# A helical minibinder against a bacterial DUF3224 protein

The starting design is a 64-residue minibinder whose two helices lie against a bacterial DUF3224 domain-containing protein. Helix 1 runs across the target's β-strands and supplies most of the contacts, while helix 2 rests along the neighboring strand ends and loops. All structures and binding effects described here come from computer prediction, not from experiment.

Target sequence: MFANGTFKVDLTPQQDAACPAGRMLINKIYLGDIQGQGSGQMISKRLDNGVAVYYAIEEFLGSVKGKNGGFTLVHQGYMSKDSQSLEISILEGSGNGELQAISGTMRIIQDANGHSYELSFKL

Starting binder sequence: QNSKSEKLTILLIFAEIFYAQFKYEYKQYLKENGEEEDEEEIEKVVKKYKEEYLQYLYNLFFKQ

Backbone model:
């Protein structure tokens, strides 16, 4: 099954002298086939040569195609000259409510018009 | 097989991450130096940084 739409995202850096990697709070508002809020944290690092990585855990609460509940998204992003990847997956077993059995992956497209998503999922 | 669009998406996501980090660090710099935190001027500086970083990444990934 597919759920498509857009989101707004706000990233809030955190001051953490004990953490050598950058840390940020994530707030998302999902519109379209997914409606609700994502809240989470990310850590990130970049090198002077353009290599960068981020990891995030995002907690969703709302609805997917009219089914109410929540789940956890796990993000892993990597960028280098030779390789770029972004994986966003539902942590299997994290679902609740009408989404208790949810599993899947999310693809993001960013362009001049903003942020779009496609969730490929099963219930 | 739309690797250019996917590559551009990933570059823009990382740029957004590091724009947020730069803005935070610039505000901390102004605060620590007792300078005015003029939001309009801060956005101007951040926008310039964003443009320069995007140019750098584009040259790195698409002109080689």
């Amino acid at each position: 099954m597919f759920a498509n739409g857009t989101f707004k995202v706000d990233l809030t850096p955190q001051q953490d002298a004990a953490c050598p990697a950058g840390r940020m709070l994530i707030n998302k508002i999902y519109l379209g086939d997914i409606q609700g809020q994502g809240s989470g944290q990310m850590i990130s690092k970049r090198l002077d040569n353009g290599v960068a990585v981020y990891y995030a855990i995002e907690e969703f609460l709302g609805s997917v195609k009219g089914k109410n509940g929540g789940f956890t998204l796990v993000h892993q992003g990597y960028m280098s000259k030779d390789s770029q990847s972004l994986e966003i997956s539902i942590l299997e077993g994290s679902g609740n409510g009408e989404l208790q059995a949810i599993s899947g992956t999310m693809r993001i497209i960013q362009d001049a018009n903003g942020h779009s998503y496609e969730l490929s999922f099963k219930l | 097989q739309n690797s250019k669009s996917e590559k551009l998406t990933i570059l823009l996501i990382f740029a957004e991450i590091f724009y947020a980090q730069f803005k935070y660090e610039y505000k901390q710099y102004l605060k620590e130096n007792g300078e005015e935190e003029d939001e309009e001027e801060i956005e101007k500086v951040v926008k310039k940084y964003k443009e320069e970083y995007l140019q750098y990444l584009y040259n790195l990934f698409f002109k080689q």

Each design applies one or more swaps to the parent sequence, the best found up to that point, and is compared with it. Target residues are labeled as such, and all others belong to the binder.

## The middle of helix 1

The first design combines F14→A and F18→E. In the parent sequence, F14 lies on a largely hydrophobic patch formed by target A52, V53, Y54, G77, Y78 and M79, and F18 covers target S44, K45, R46 and A52. The result is a large predicted loss, and the binder no longer has a reliable placement. Removing both rings probably strips away too much nonpolar surface, though their shares cannot be separated.

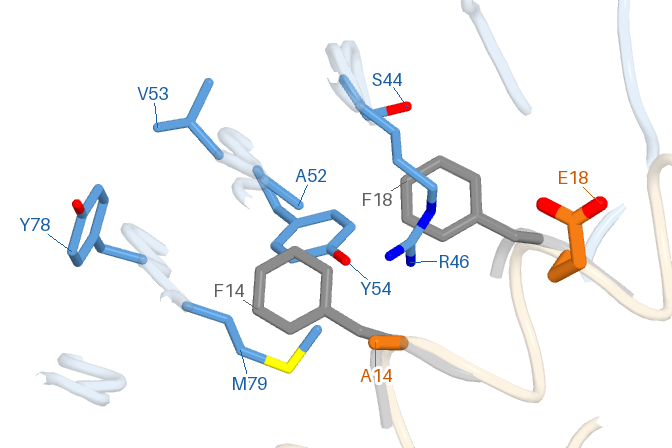
F14→A and F18→E near target R46, A52, Y54 and M79, with old side chains gray, new ones orange and target residues blue. Dashes in these pictures mark polar contacts in a single prediction; a bond that most other predictions lack is treated as absent in the text.

F14→V alone puts a small, branched hydrophobic residue on the same patch. It gives a predicted loss. Valine reaches only target A52 and M79, and F18 loses its contacts with target S44 and A52. Hydrophobicity alone seems insufficient here: the patch appears to need the breadth of a ring.

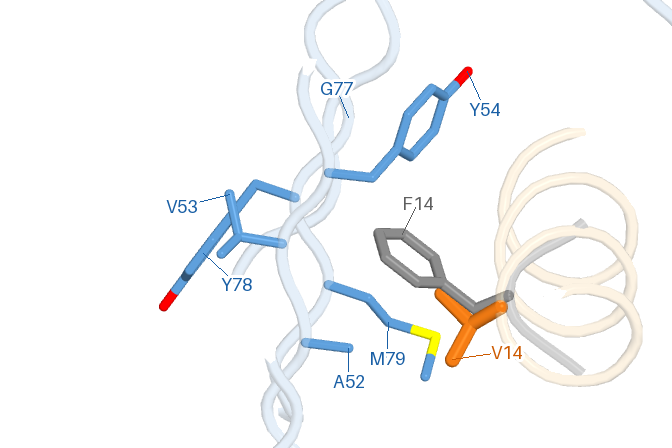
F14→V beside target A52, V53, Y54, G77, Y78 and M79.

## Around target Q110 and Q84

Four swaps come together next: S5→R, L12→N, I13→V and F61→A. S5 has no lasting partner, L12 leans on target Q110, I13 grazes target Y54, L86, I108 and Q110, and F61 covers target M79, S80 and K81. Together they bring a predicted gain, and this design becomes the parent sequence. R5 reaches target I109, N12 hydrogen-bonds to the backbone of target Q110, and V13 settles against target Y54 and Q110, while A61 makes only faint contact. A closer fit along helix 1 may outweigh the lost ring, but no single swap can be credited.

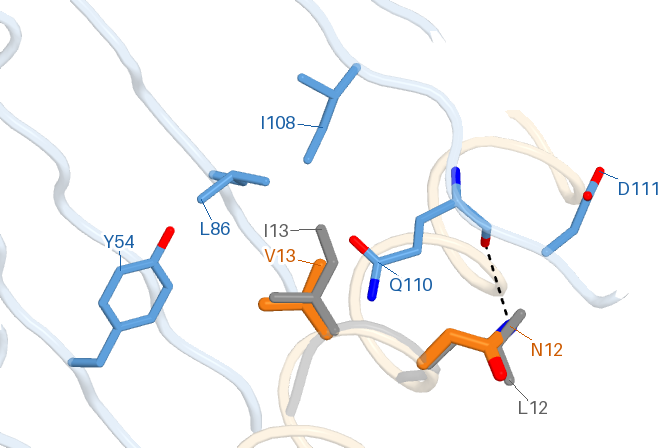
I13→V and L12→N among target Y54, L86, I108, Q110 and D111.

N2→E alters a loop residue that hydrogen-bonds to the backbone of target Q84. Predicted binding is essentially unchanged, so the parent sequence stays. E2 forms a salt bridge with target R107 instead, perhaps an even exchange of polar contacts.

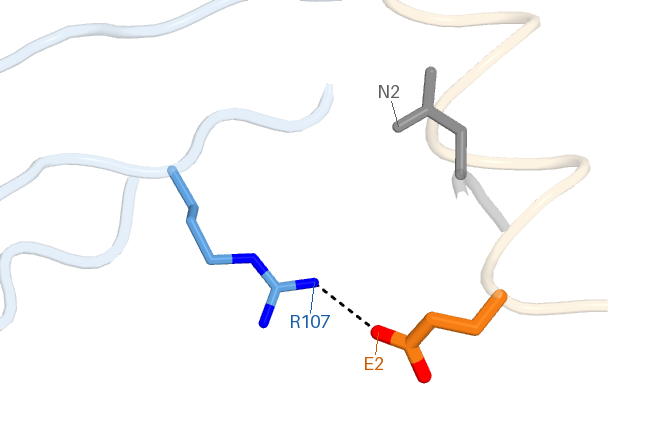
N2→E near target R107, with the old binder laid onto the new pose.

V13→A and L60→A shorten two side chains, the first resting on target Y54 and Q110, the second on target G50 and K81. A predicted loss follows. The alanines merely brush target Q110 and K81, respectively. E16 gains hydrogen bonds to target Q110 and H115, but these apparently cannot make up for the lost packing.

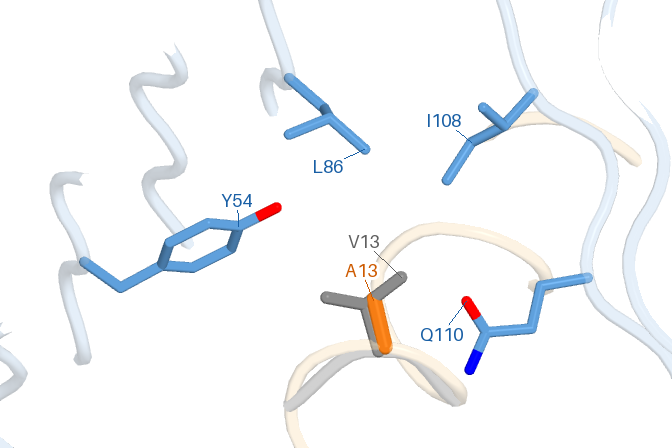
V13→A facing target Y54, L86, I108 and Q110.

## Across both helices

Another design carries T9→V, F14→D, Y56→R and L57→I. T9 lies along target I108, I109 and Q110, hydrogen-bonding to the backbone of the last, and F14 occupies its hydrophobic patch. Y56 hydrogen-bonds to the backbone at target D48 and G50, and L57 touches target M79. The predicted loss is large, and no dependable pose emerges. Aspartate at 14 is a likely cause, since burying a charge is costly and even valine falls short there, but the other swaps may contribute.

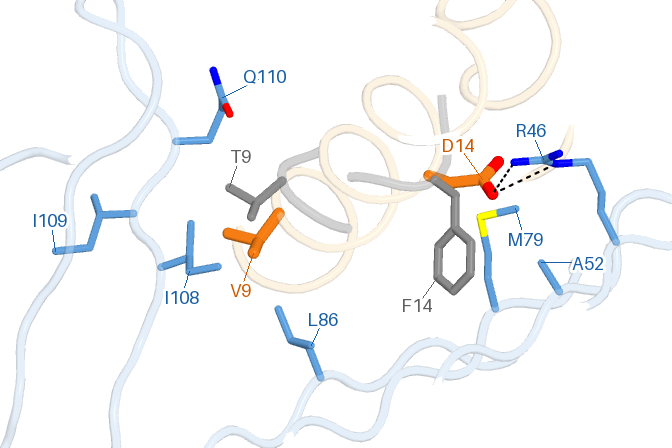
F14→D and T9→V with target A52, M79, I108, I109 and Q110.

E6→D, I10→M, Y53→I and Y56→F also span both helices. E6 forms a salt bridge with target R107, I10 sits on target Q84, S85 and L86, Y53 lies against target R46, and Y56 bonds to the target's backbone. This combination suffers a large predicted loss. The salt bridge survives and M10 meets target G77, Q84 and L86, but I53 hardly reaches target R46, F56 has no stable partner, and F18 loses target S44 and K45. Loosening around target R46 may matter, as may the changed shape at 10.

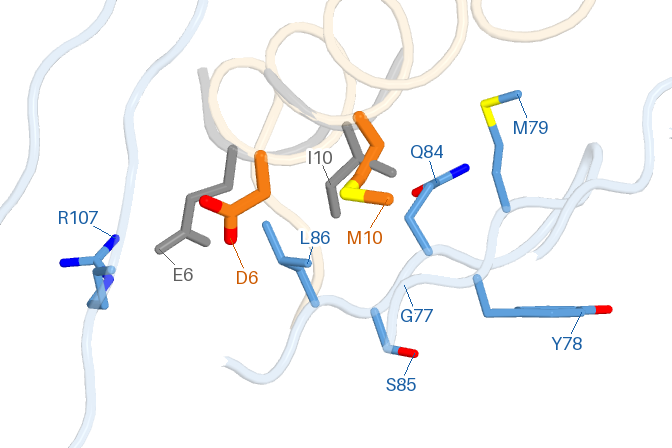
I10→M and E6→D near target G77, Q84, L86 and R107.

## The ends of helix 1

The next set is N2→L, Y24→G, Q28→P and E35→I. N2 bonds to target Q84, Y24 contacts target P13 and Q15, Q28 skims target Q15, and E35 has no regular partner. The prediction shows neither gain nor loss, and the swaps are not kept. L2 rests on target Q84, G24 hydrogen-bonds to target Q15 through its own backbone, and P28 and I35 make no lasting contact. Glycine and proline usually destabilize helices, so this tolerance suggests that the far end of helix 1 contributes little.

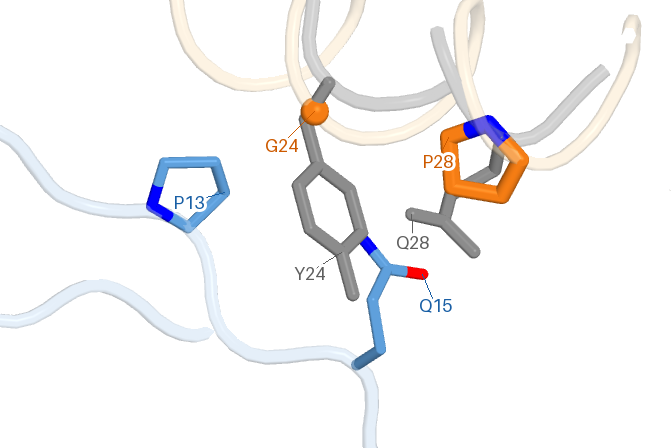
Y24→G and Q28→P beside target P13 and Q15.

## Target Y54 and the loops under helix 2

V13→S places a small polar residue where valine meets target Y54 and Q110. The outcome is a predicted loss. Serine hydrogen-bonds to target Q110, and E16 bonds to target Q110 and H115, but position 13 no longer rests on target Y54. As with alanine, the likely cost is lost nonpolar contact with that ring.

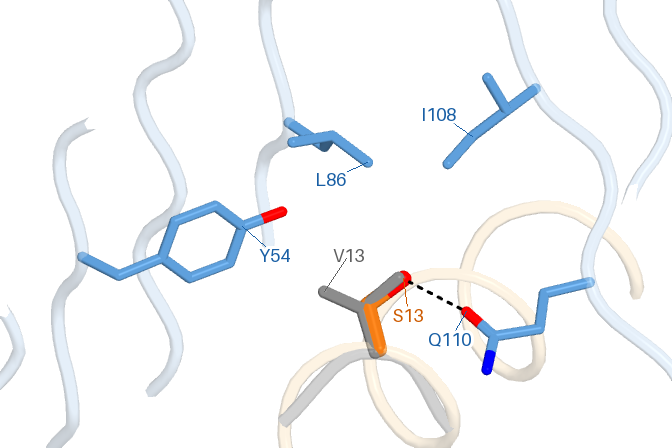
V13→S facing target Y54, L86, I108 and Q110.

Y56→I removes the tyrosine that lies on target G50 and bonds to the backbone at target D48 and G50. This swap earns a predicted gain and is carried forward. I56 nestles against target N49, while on helix 1, N12 adds a hydrogen bond to target Q110 and E16 bonds to target Q110 and H115. A compact aliphatic residue may seat better against this loop, making the tyrosine's hydrogen bonds dispensable.

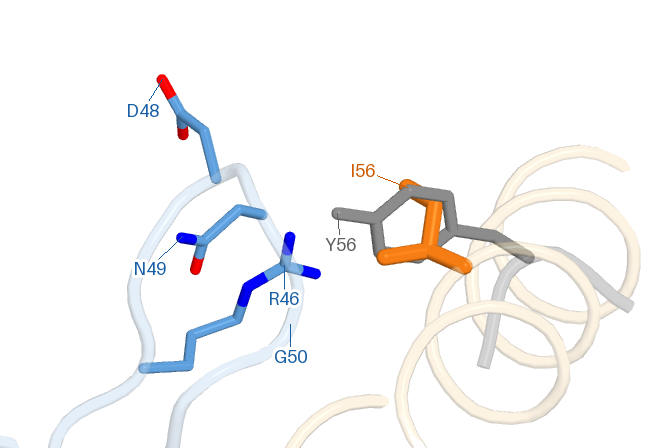
Y56→I beside target R46, D48, N49 and G50.

R5→K, V13→A, L57→H and L60→V are then tried together. R5 touches target I109, V13 meets target Y54, L57 sits on target G50 and M79, and L60 now spans target G50, V51, M79, S80 and K81. They produce a large predicted loss. K5 and H57 keep the same partners, but A13 only grazes target Q110 and V60 retains just target K81. Shrinking 13 and 60 together again looks costly, and a polar histidine beside target M79 may add to the damage.

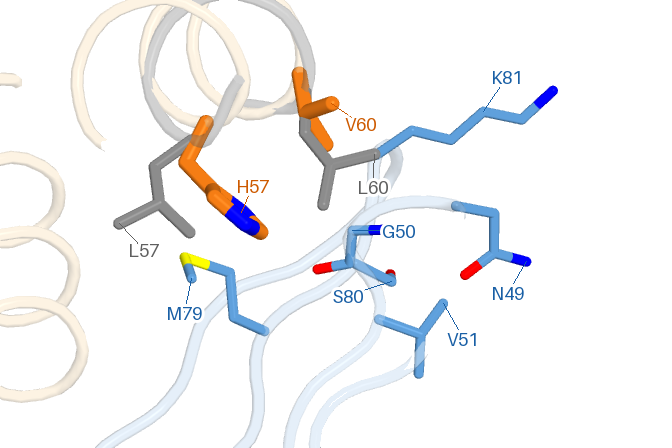
L60→V and L57→H against target G50, V51, M79, S80 and K81.

## Helix 1 along the strands

I10→L and L11→A change neighbors that lie on target Q84, S85 and L86 and on target M79, respectively. The pair yields a predicted loss. L10 shifts from target L86 toward target M79, which A11 scarcely reaches. Either the altered branching at 10 or the missing bulk at 11 could be responsible.

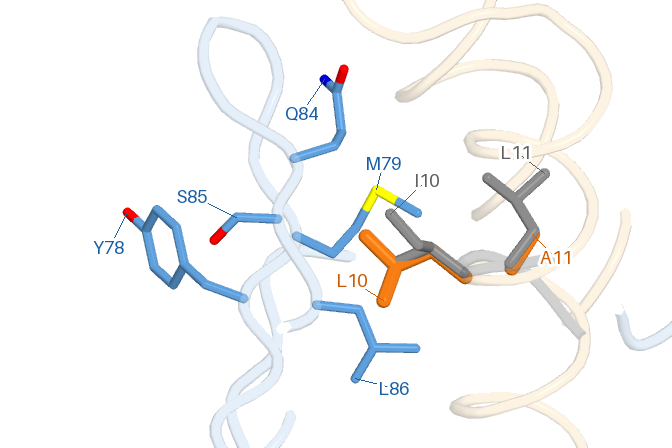
I10→L and L11→A near target M79, Q84, S85 and L86.

T9→G deletes the side chain lying along target I108, I109 and Q110, at a position that also bonds to the target's backbone. On its own, this causes a predicted loss. Glycine makes only slight contact with that stretch, and N12 loses its bond to the backbone of target Q110. Threonine probably helps hold the helix against this strand, and glycine may also make the helix more flexible.

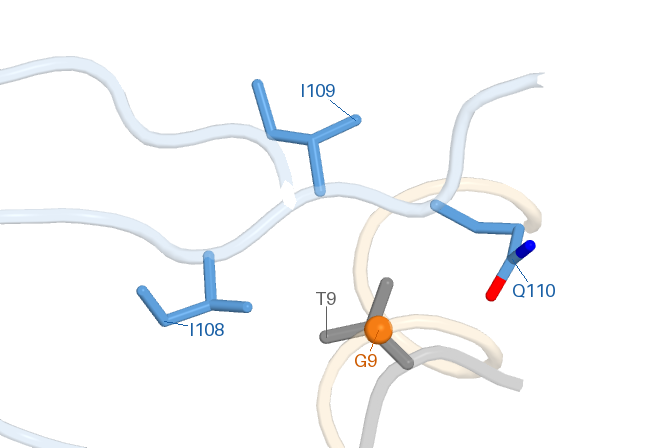
T9→G alongside target I108, I109 and Q110.

E16→M replaces the glutamate that hydrogen-bonds to target Q110 and H115. Predicted binding holds level, and E16 is retained. Methionine lies against target V9 and L11 instead, suggesting that this position accepts either polar or nonpolar partners.

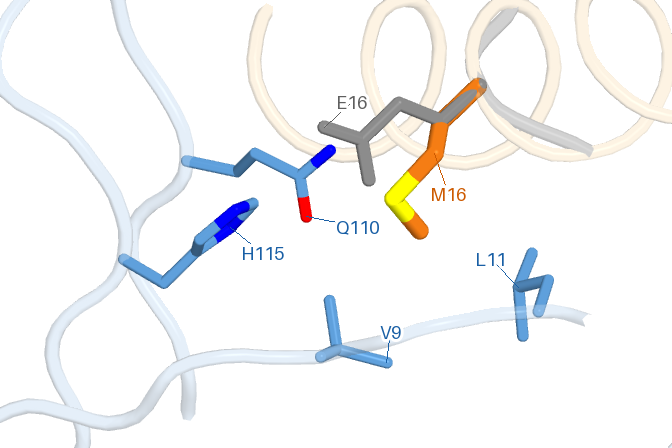
E16→M among target V9, L11, Q110 and H115.

## Around target R46, M79 and Q84

N2→L and Y49→E remove hydrogen bonds to the backbone of target Q84 and to target R46, respectively. The design registers a predicted gain and becomes the parent sequence. L2 lies against target Q84, E49 has no persistent partner, and the hydrogen bonds from E16 disappear. These contacts do not explain the gain, and neither swap has been tried alone.

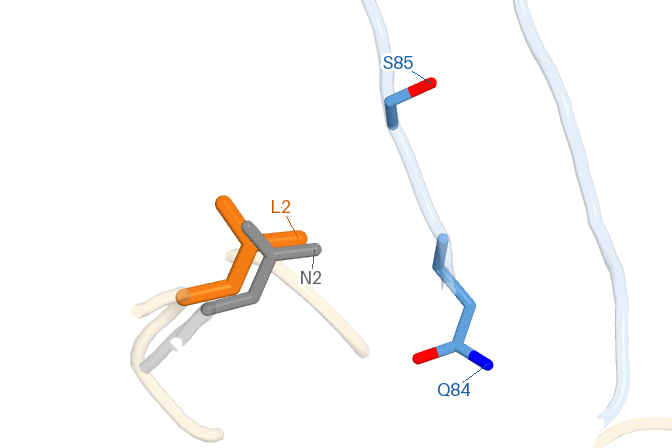
N2→L beside target Q84 and S85.

I17→V and L60→I are conservative swaps. I17 touches target M24, M42 and Y54, and L60 spans target G50, V51 and M79 through K81. Their joint effect is a predicted loss. V17 no longer reaches target Y54, and I60 gives up target V51, so length and branching may matter even among similar hydrophobic residues.

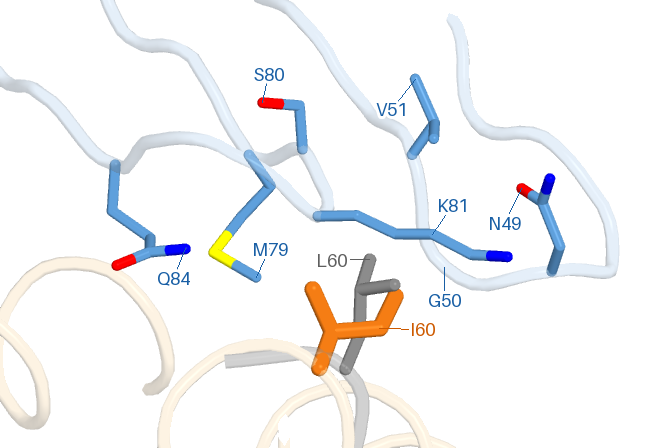
L60→I against target G50, V51, M79, S80 and K81.

L2→N restores the original residue beside target Q84, and I10→R puts a charge where isoleucine meets target Q84, S85 and L86. A large predicted loss results. R10 keeps those partners, but N2 only brushes target Q84, and I17, L57 and A61 lose contact with target M24, M79 and Q84, respectively. Since earlier parent sequences carry N2, the likelier cause is a long, charged side chain crowded against target L86.

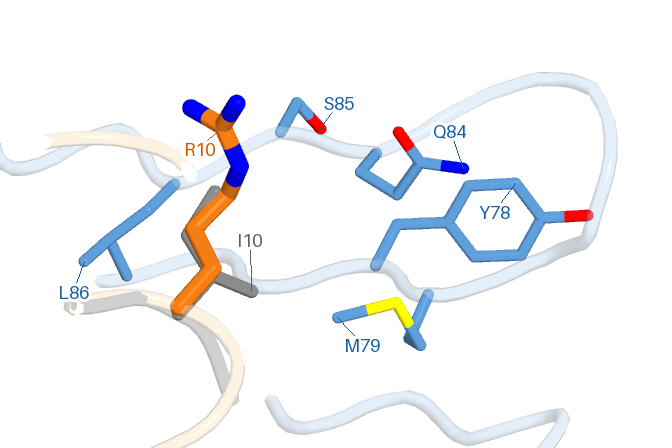
I10→R near target M79, Q84, S85 and L86.

## What the target wants from a binder

The best design overall carries N2→L, S5→R, L12→N, I13→V, Y49→E, Y56→I and F61→A. It shows a large predicted gain over the start, and its interface is modelled with confidence.

Final binder sequence: QLSKREKLTILNVFAEIFYAQFKYEYKQYLKENGEEEDEEEIEKVVKKEKEEYLQILYNLAFKQ

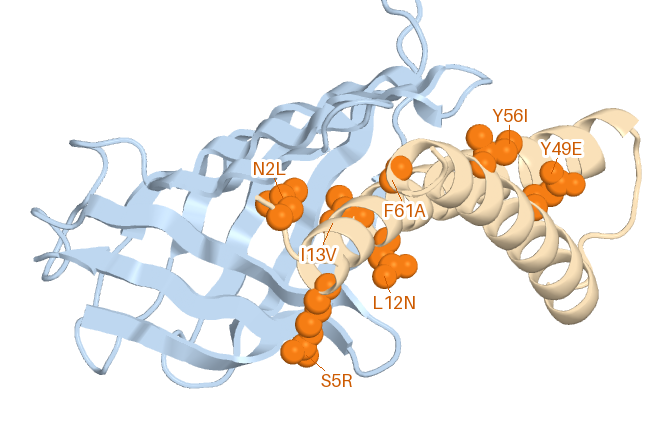
The final complex, with the target pale blue, the binder pale orange and side chains that differ from the start shown as orange spheres.

The predictions favor a hydrophobic stripe on helix 1: a broad ring at 14 over target A52, Y54 and M79, valine at 13 against target Y54, and threonine at 9 along target I108 through Q110. Single swaps support each of these, as well as isoleucine at 56 beside target N49.

Combined swaps give less direct support for isoleucine at 10 and 17, leucine at 11, 57 and 60, and aromatic rings at 18 and 53 against target R46. At the rim, N12 bonds to the backbone of target Q110 and R5 forms a salt bridge with target D111, while positions 2, 16 and 24 appear tolerant.

The predictions disfavor charges at 10 or 14, smaller side chains at 9, 13, 14 or 60, and giving up close nonpolar contact for an extra hydrogen bond.